Mutating a minibinder against a GNAT family N-acetyltransferase

The target is a GNAT family N-acetyltransferase.

Target sequence: MSTPLVALRPTTEGEFPELFERAVESFAAGVGPARDLEPASALRYARESIAKLVPNGLHSPHQLIYTAWAGDVMVGSVWIGTAGPIPYIYNLEVLADQRGRGYGRAIMLATADECRRLGYHRLDLNVFADNAAALNLYTSLGYTVVSQQMRREL

Starting binder: MEEEEEYSEEDKAILSEAYYILLRIMYRRYGYFNMDRIFQMFDDFEELFEGLSPAEVLELVEELRR

The predicted pose of the binder on its target:
């Protein structure tokens, strides 16, 4: 099994609006069901929430927002928060037309390498339980559970 | 006429600092980040910030850090 190589690059001003909206959509898809929000409400909540992380866009402190490239082709992006001593992946995406080619793993590996280069020794993320493919990927990369929120229907 | 929440570049920088301090307080209290928890904290604090200017928000948040 071979993992393709990707390079992380700083997100440009031209790239950021769509990256921001895709991150909003991704978070809304997870949080909507979790909080019993209608889709439009989930989208508004996600947009308002994520905007608070970047009140000054790409110039906001403590955000590492990268696009991921296979050669000259953009394949995805990753957004990392560094306000704490352990960096946290807020969003990692593979563009829809680039899925199924191993880029999710490649971006995760490149992200870990970048965090090591910056002097970090740990990397945190969160995943919703209904995303089995992501859970399997992260386990295979050595992630272990730090905490879990659990629910029982009565 | 619709009012938009428009902030100057200076006010955006002030709010950026305030939200950074809140994230540090959150991490100090819980020892980890969780995106849903972070955003819930922002919601809770925005009720306290209602009617405050960005400078007043920063001052209040700095008091919470102590």
């Amino acid at each position: 099994m071979s993992t393709p190589l990707v390079a992380l690059r700083p997100t440009t001003e031209g790239e950021f609006p769509e990256l921001f909206e895709r991150a909003v959509e991704s978070f809304a898809a997870g949080v909507g069901p979790a909080r019993d929000l209608e889709p439009a409400s989930a989208l508004r909540y996600a947009r308002e929430s994520i905007a608070k992380l970047v009140p000054n866009g790409l110039h906001s402190p403590h955000q590492l927002i990268y696009t991921a490239w296979a050669g000259d082709v953009m394949v995805g992006s990753v957004w990392i928060g560094t306000a704490g001593p352990i960096p946290y992946i807020y969003n990692l995406e593979v563009l829809a037309d680039q899925r199924g080619r191993g880029y999710g793993r490649a971006i995760m590996l490149a992200t870990a390498d970048e965090c090591r280069r910056l002097g970090y020794h740990r990397l945190d993320l969160n995943v919703f339980a209904d995303n089995a493919a992501a859970l399997n990927l992260y386990t295979s990369l050595g992630y272990t559970v730090v905490s879990q929120q659990m629910r029982r229907e009565l | 006429m619709e009012e938009e929440e428009e902030y100057s570049e200076e006010d955006k920088a002030i709010l950026s600092e305030a939200y950074y301090i809140l994230l540090r307080i959150m991490y100090r209290r819980y020892g980890y980040f969780n995106m849903d928890r972070i955003f819930q904290m922002f919601d809770d604090f925005e009720e306290l910030f209602e009617g405050l200017s960005p400078a007043e928000v920063l001052e209040l948040v700095e008091e919470l850090r102590r």

Every structure and effect on binding here is a computed estimate, not a measurement.

Q: Does Y to N at position 20 of the binder damage the interface?

A: Yes, predicted binding suffers. The mutation puts a small amide in place of an aromatic ring in the first helix. Neither version can be placed reliably on the target, so contacts offer no explanation. The starting binder remains the current lead.

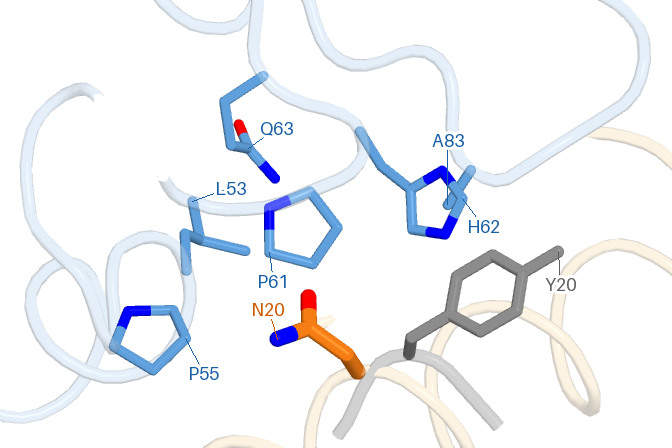
Y to N at binder position 20 near target L53, P61 and H62, with the old side chain gray, the new one orange and the target's residues blue. The close-ups each come from a single predicted structure, whose polar contacts are dashed; the description keeps to bonds found in a majority of the models.

Q: What is the expected effect of Y to R at position 20 with F to L at position 39?

A: They are expected to diminish binding. The binder loses an aromatic ring from each of its first two helices and still has no dependable placement. Neither mutation can be singled out, and both are dropped.

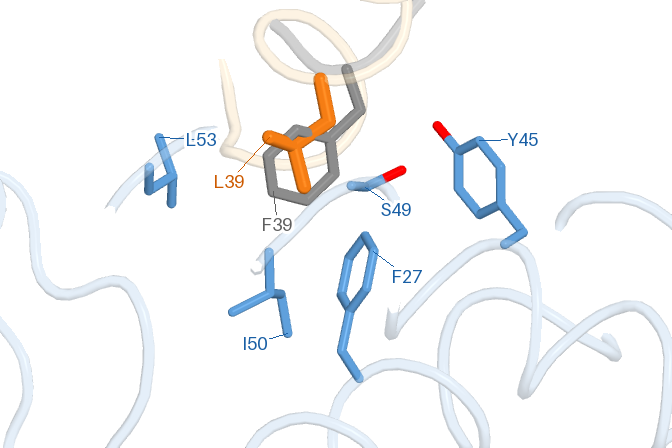
F to L at binder position 39, with target F27, S49, I50 and L53.

Q: Would you expect L to I at position 23 to destabilise the complex?

A: No, the modelled complex is stabilised. The binder now settles into a defined position, with I23 in its first helix against A83 in a target loop. Isoleucine is the same size as leucine but branches closer to the backbone, so shape probably matters here. This mutant becomes the current lead.

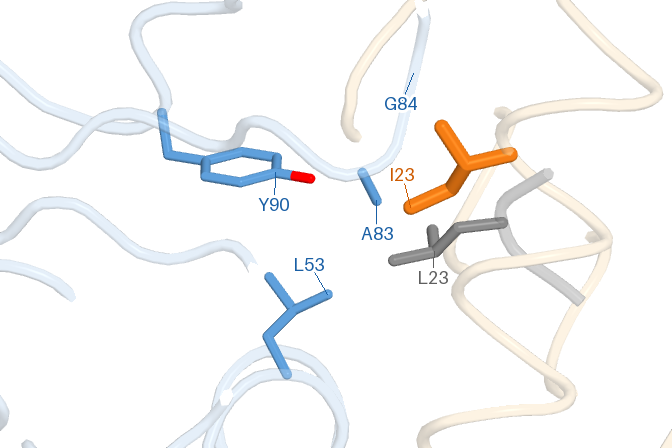
L to I at binder position 23, with target L53, A83, G84 and Y90.

Q: Is I to Y at position 23 with F to L at position 39 a gain, a loss or neutral?

A: A large predicted loss. In the current lead, binder I23 touches target A83, while binder F39 lies against target F27, S49, I50 and L53, a mostly hydrophobic patch. The mutant has no reliable placement. Tyrosine may crowd the first site, or leucine may underfill the second. The current lead stands.

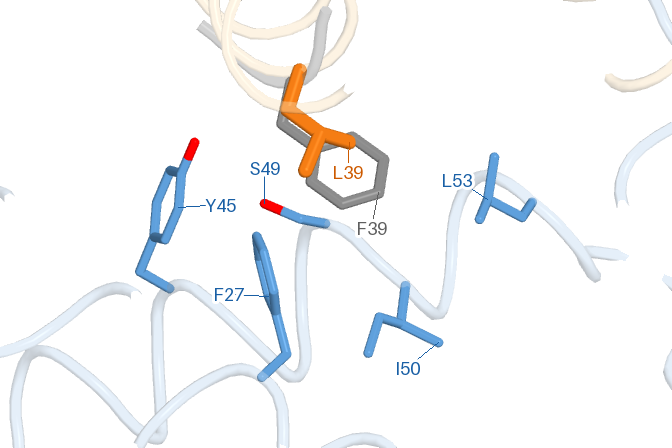
F to L at binder position 39, with target F27, Y45, S49, I50 and L53.

Q: In the model, does Y to L at position 20 with I to M at position 23 tighten or loosen the complex?

A: The pair loosens it greatly. Binder Y20 hydrogen-bonds to the backbone of target L53 and P61 and also touches target H62 and A83. Leucine cannot make those bonds, and methionine replaces the branched side chain at 23 with a flexible one. Either could explain why the placement becomes uncertain, and neither is kept.

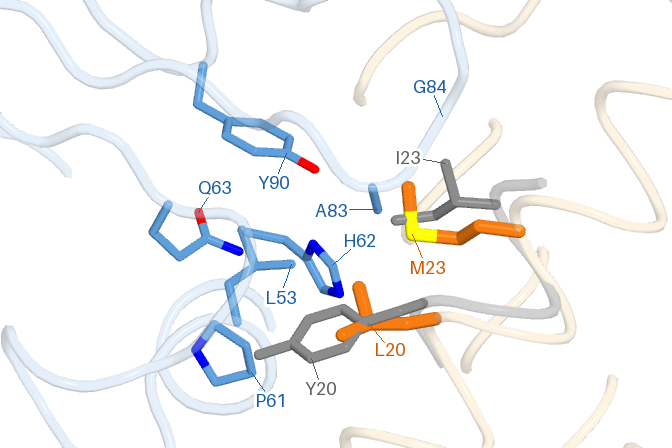
Y to L at binder position 20 and I to M at position 23, with target L53, P61, H62 and A83.

Q: Does I to V at position 23 damage the interface?

A: Yes, predicted binding suffers. Binder I23 rests on target A83, but with valine the model no longer settles on a position. Valine branches the same way and is one carbon shorter, which suggests that reach matters as well as shape. I23 stays.

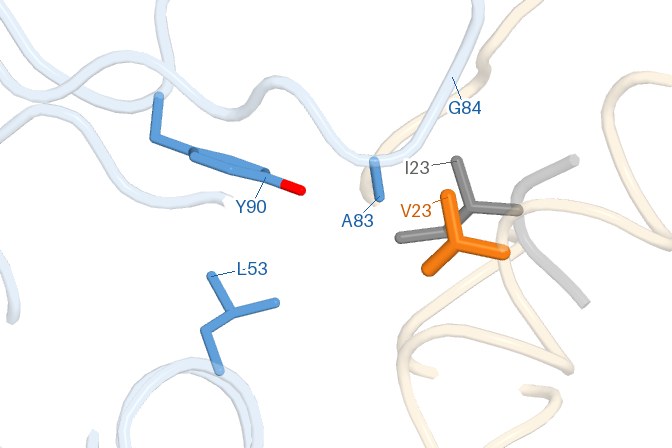
I to V at binder position 23, with target L53, A83, G84 and Y90.

Q: What is the expected effect of S to A at position 16 with F to L at position 33?

A: They are expected to enhance binding. In the first helix, binder A16 gives up serine's hydrogen bond to the backbone of target K52 but stays against target P55. In a binder loop, L33 only grazes target Y88, on which the phenylalanine rested. The hydrogen bond to target Y45 also passes from binder D36 to D43.

Alanine favors helices and suits a nonpolar proline neighbour, which may help, though the credit cannot be divided. Both mutations enter the current lead.

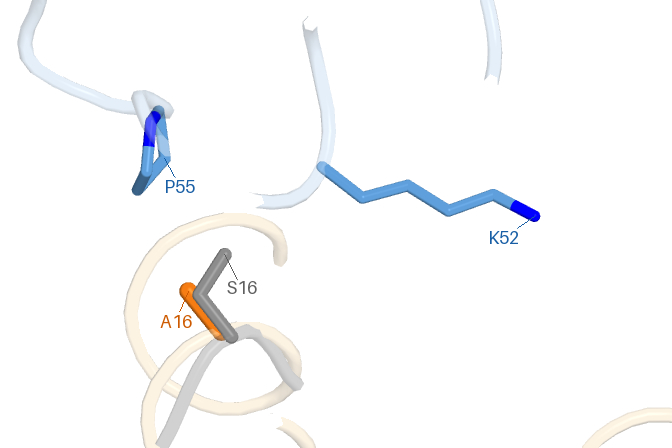
S to A at binder position 16, with target K52 and P55.

Q: Would you expect I to L at position 23 with N to L at position 34 to destabilise the complex?

A: Yes, the modelled complex is strongly destabilised and its arrangement becomes uncertain. The mutant gives up the isoleucine against target A83 and a polar loop residue that touches target Y88 and N126. Leucine has already done worse at 23, so the part played by 34 is unclear. Both mutations are dropped.

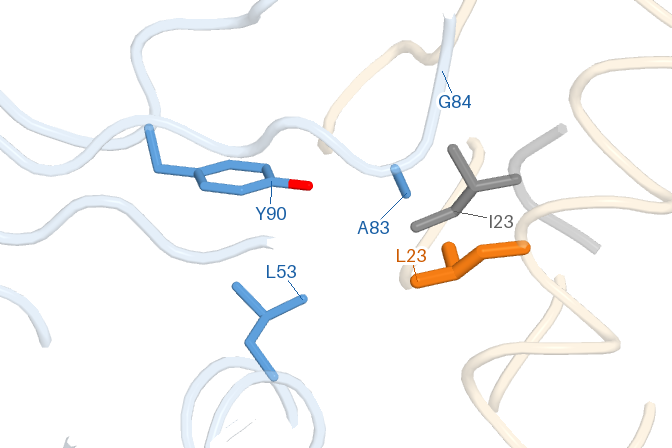
I to L at binder position 23, with target L53, A83, G84 and Y90.

Q: Is E to Y at position 17 a gain, a loss or neutral?

A: A large predicted loss. Binder E17, in the first helix, only brushes target H62, yet the mutant cannot be placed reliably. So light a contact hardly explains the result, although a flexible acid may suit the histidine better than a bulky ring does. E17 stays.

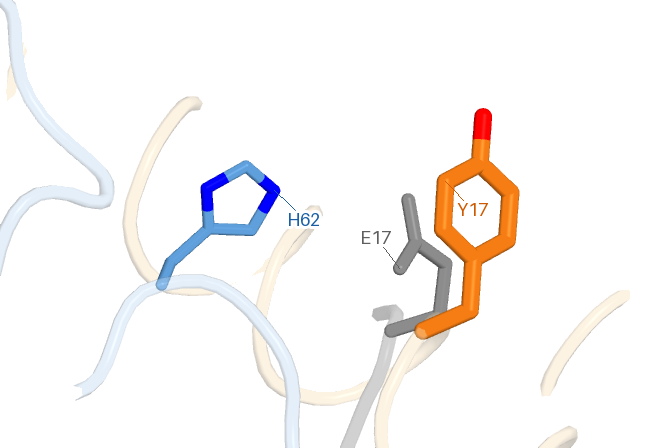
E to Y at binder position 17, with target H62.

Q: In the model, does E to F at position 4 with Y to A at position 20 tighten or loosen the complex?

A: The pair tightens it. Binder E4, in the opening loop, has no lasting contact, whereas F4 lies against target A51, K52 and P55. Binder A20 loses the tyrosine's backbone hydrogen bonds and touches only target H62. Binder E9 gains a hydrogen bond to target N56, binder K12 meets target P55 and N56, and binder D43 loses its bond to target Y45.

The new nonpolar contact may outweigh the losses, or alanine may let the helix sit differently. Neither mutation is tested alone, and both enter the current lead.

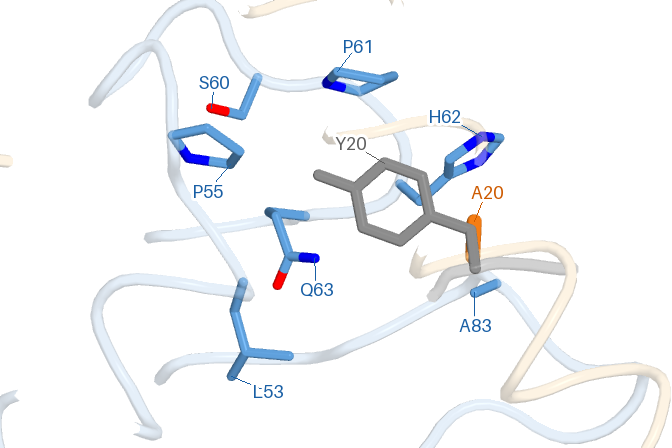
Y to A at binder position 20, with target L53, P61, H62 and A83.

Q: Does K to L at position 12 with Y to V at position 27 damage the interface?

A: Yes, predicted binding suffers badly. Both sites are in the first helix. Binder L12 still touches target P55 and N56, but without lysine's charge. Binder Y27 spans target P85 and I86, while V27 reaches only P85. Binder M35 also loses target I50, though binder F39 gains target Y90. Reduced nonpolar coverage is one possible cause, but the mutations are not separated. The current lead stands.

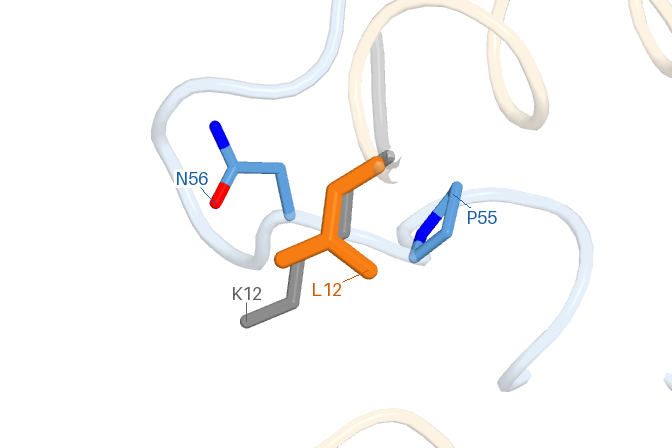
K to L at binder position 12, with target P55 and N56.

Q: What is the expected effect of E to K at position 46?

A: It is expected to enhance binding. In the second helix, binder E46 forms a salt bridge with target K52, whereas K46 pairs with target E48. Binder D43 now lies close to that same acid, so the lysine may offset their repulsion. Binder L15 also gains target P55 and binder F39 gains target Y90, while binder M35 loses target I50. This mutant becomes the current lead.

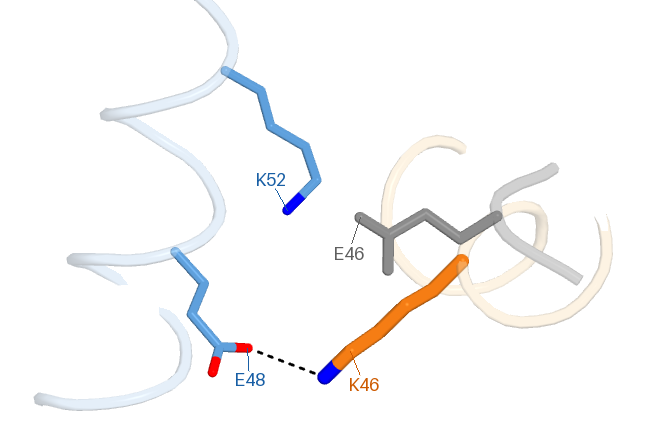
E to K at binder position 46, with target E48 and K52.

Q: Would you expect R to M at position 24 to destabilise the complex?

A: No, predicted stability stays about the same. Binder R24, in the first helix, hydrogen-bonds to target H62 and the backbone of target A83, while M24 simply rests against A83. Binder E9 loses its bond to target N56, and binder F39 leaves target Y90. Nonpolar contact may compensate, or these bonds may be worth little in competition with water. The current lead keeps R24.

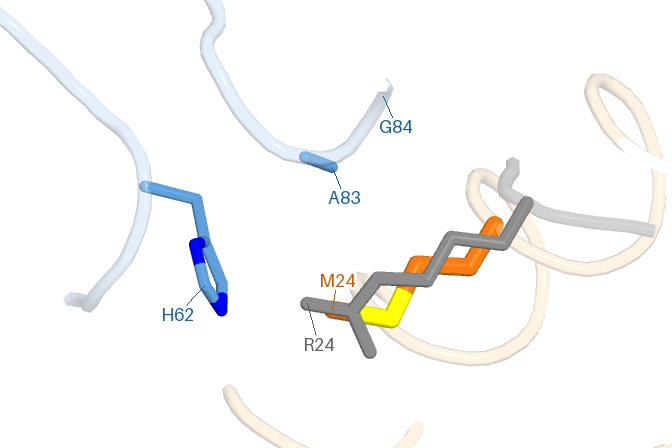
R to M at binder position 24, with target H62, A83 and G84.

Q: Is E to N at position 3 with K to D at position 46 a gain, a loss or neutral?

A: A predicted loss. Binder E3 forms a salt bridge with target K52, but N3 makes no lasting contact. Binder D46 pairs with K52 in place of the lysine's bridge to target E48, and binder L15 leaves target P55. The result fits a preference for positive charge at 46, though the mutation at 3 may contribute. Neither is kept.

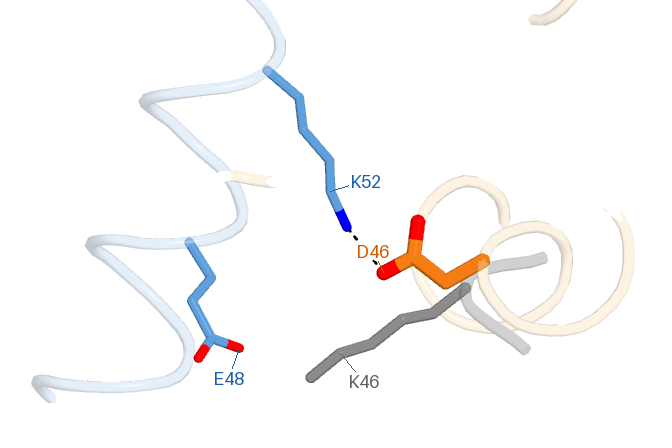
K to D at binder position 46, with target E48 and K52.

Q: In the model, does I to L at position 23 tighten or loosen the complex?

A: It loosens the complex greatly. Binder L23 still touches target A83, and binder Q40 even gains contact with target R35, so the contacts do not explain the drop. This single mutation again points to the fit of isoleucine's shape, and I23 stays.

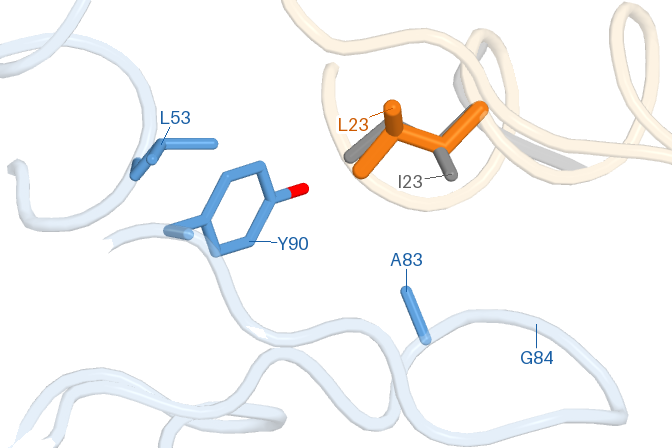
I to L at binder position 23, with target L53, A83, G84 and Y90.

Q: Does D to N at position 36 damage the interface?

A: No, predicted binding holds about level. In the second helix, binder D36 forms a salt bridge with target R35, while neutral N36 rests against target F128 instead. The new contact may balance the lost one, or the bridge may add little. The current lead keeps D36.

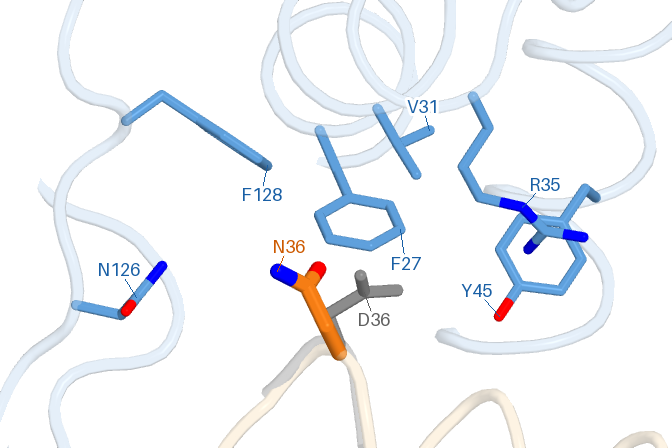
D to N at binder position 36, with target R35, Y45 and F128.

The current lead is therefore the best design overall, with a confidently modelled interface and far better predicted binding than the start. It carries E to F at position 4, S to A at 16, Y to A at 20, L to I at 23, F to L at 33 and E to K at 46.

Final binder: MEEFEEYSEEDKAILAEAYAILIRIMYRRYGYLNMDRIFQMFDDFKELFEGLSPAEVLELVEELRR

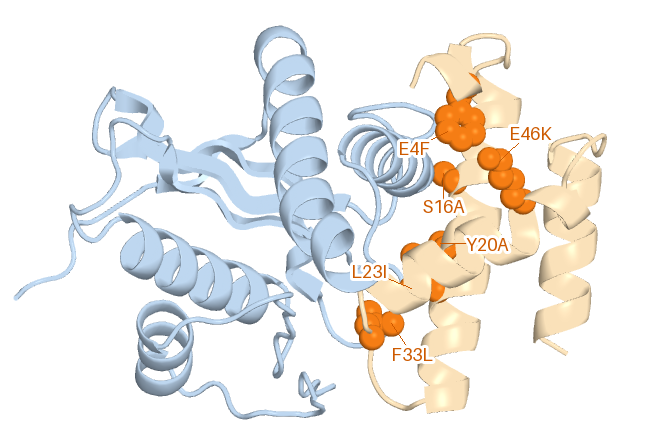
The whole final complex, with the target pale blue, the binder pale orange and the side chains that differ from the start as orange spheres.

Against this target, the predictions most clearly favor isoleucine at binder position 23, beside target A83. They also favor lysine at 46, facing target E48, and keeping glutamate at 17, which hydrogen-bonds to target H62 in the final model.

With support only from paired mutations, they favor phenylalanine at 4 and alanine at 16 around target P55, alanine at 20 by target H62, and retaining the rings at 27 and 39. Binder Y27 covers target P85 and I86, while binder F39 covers target F27, I50, L53 and Y90. Binder M35, never mutated, also lies against target F27, Y88 and Y90.

The predictions tolerate methionine at 24 and asparagine at 36, so not every hydrogen bond or salt bridge appears essential. They argue against leucine or valine at 23, tyrosine at 17, an acid at 46 and, in the starting binder, asparagine at 20.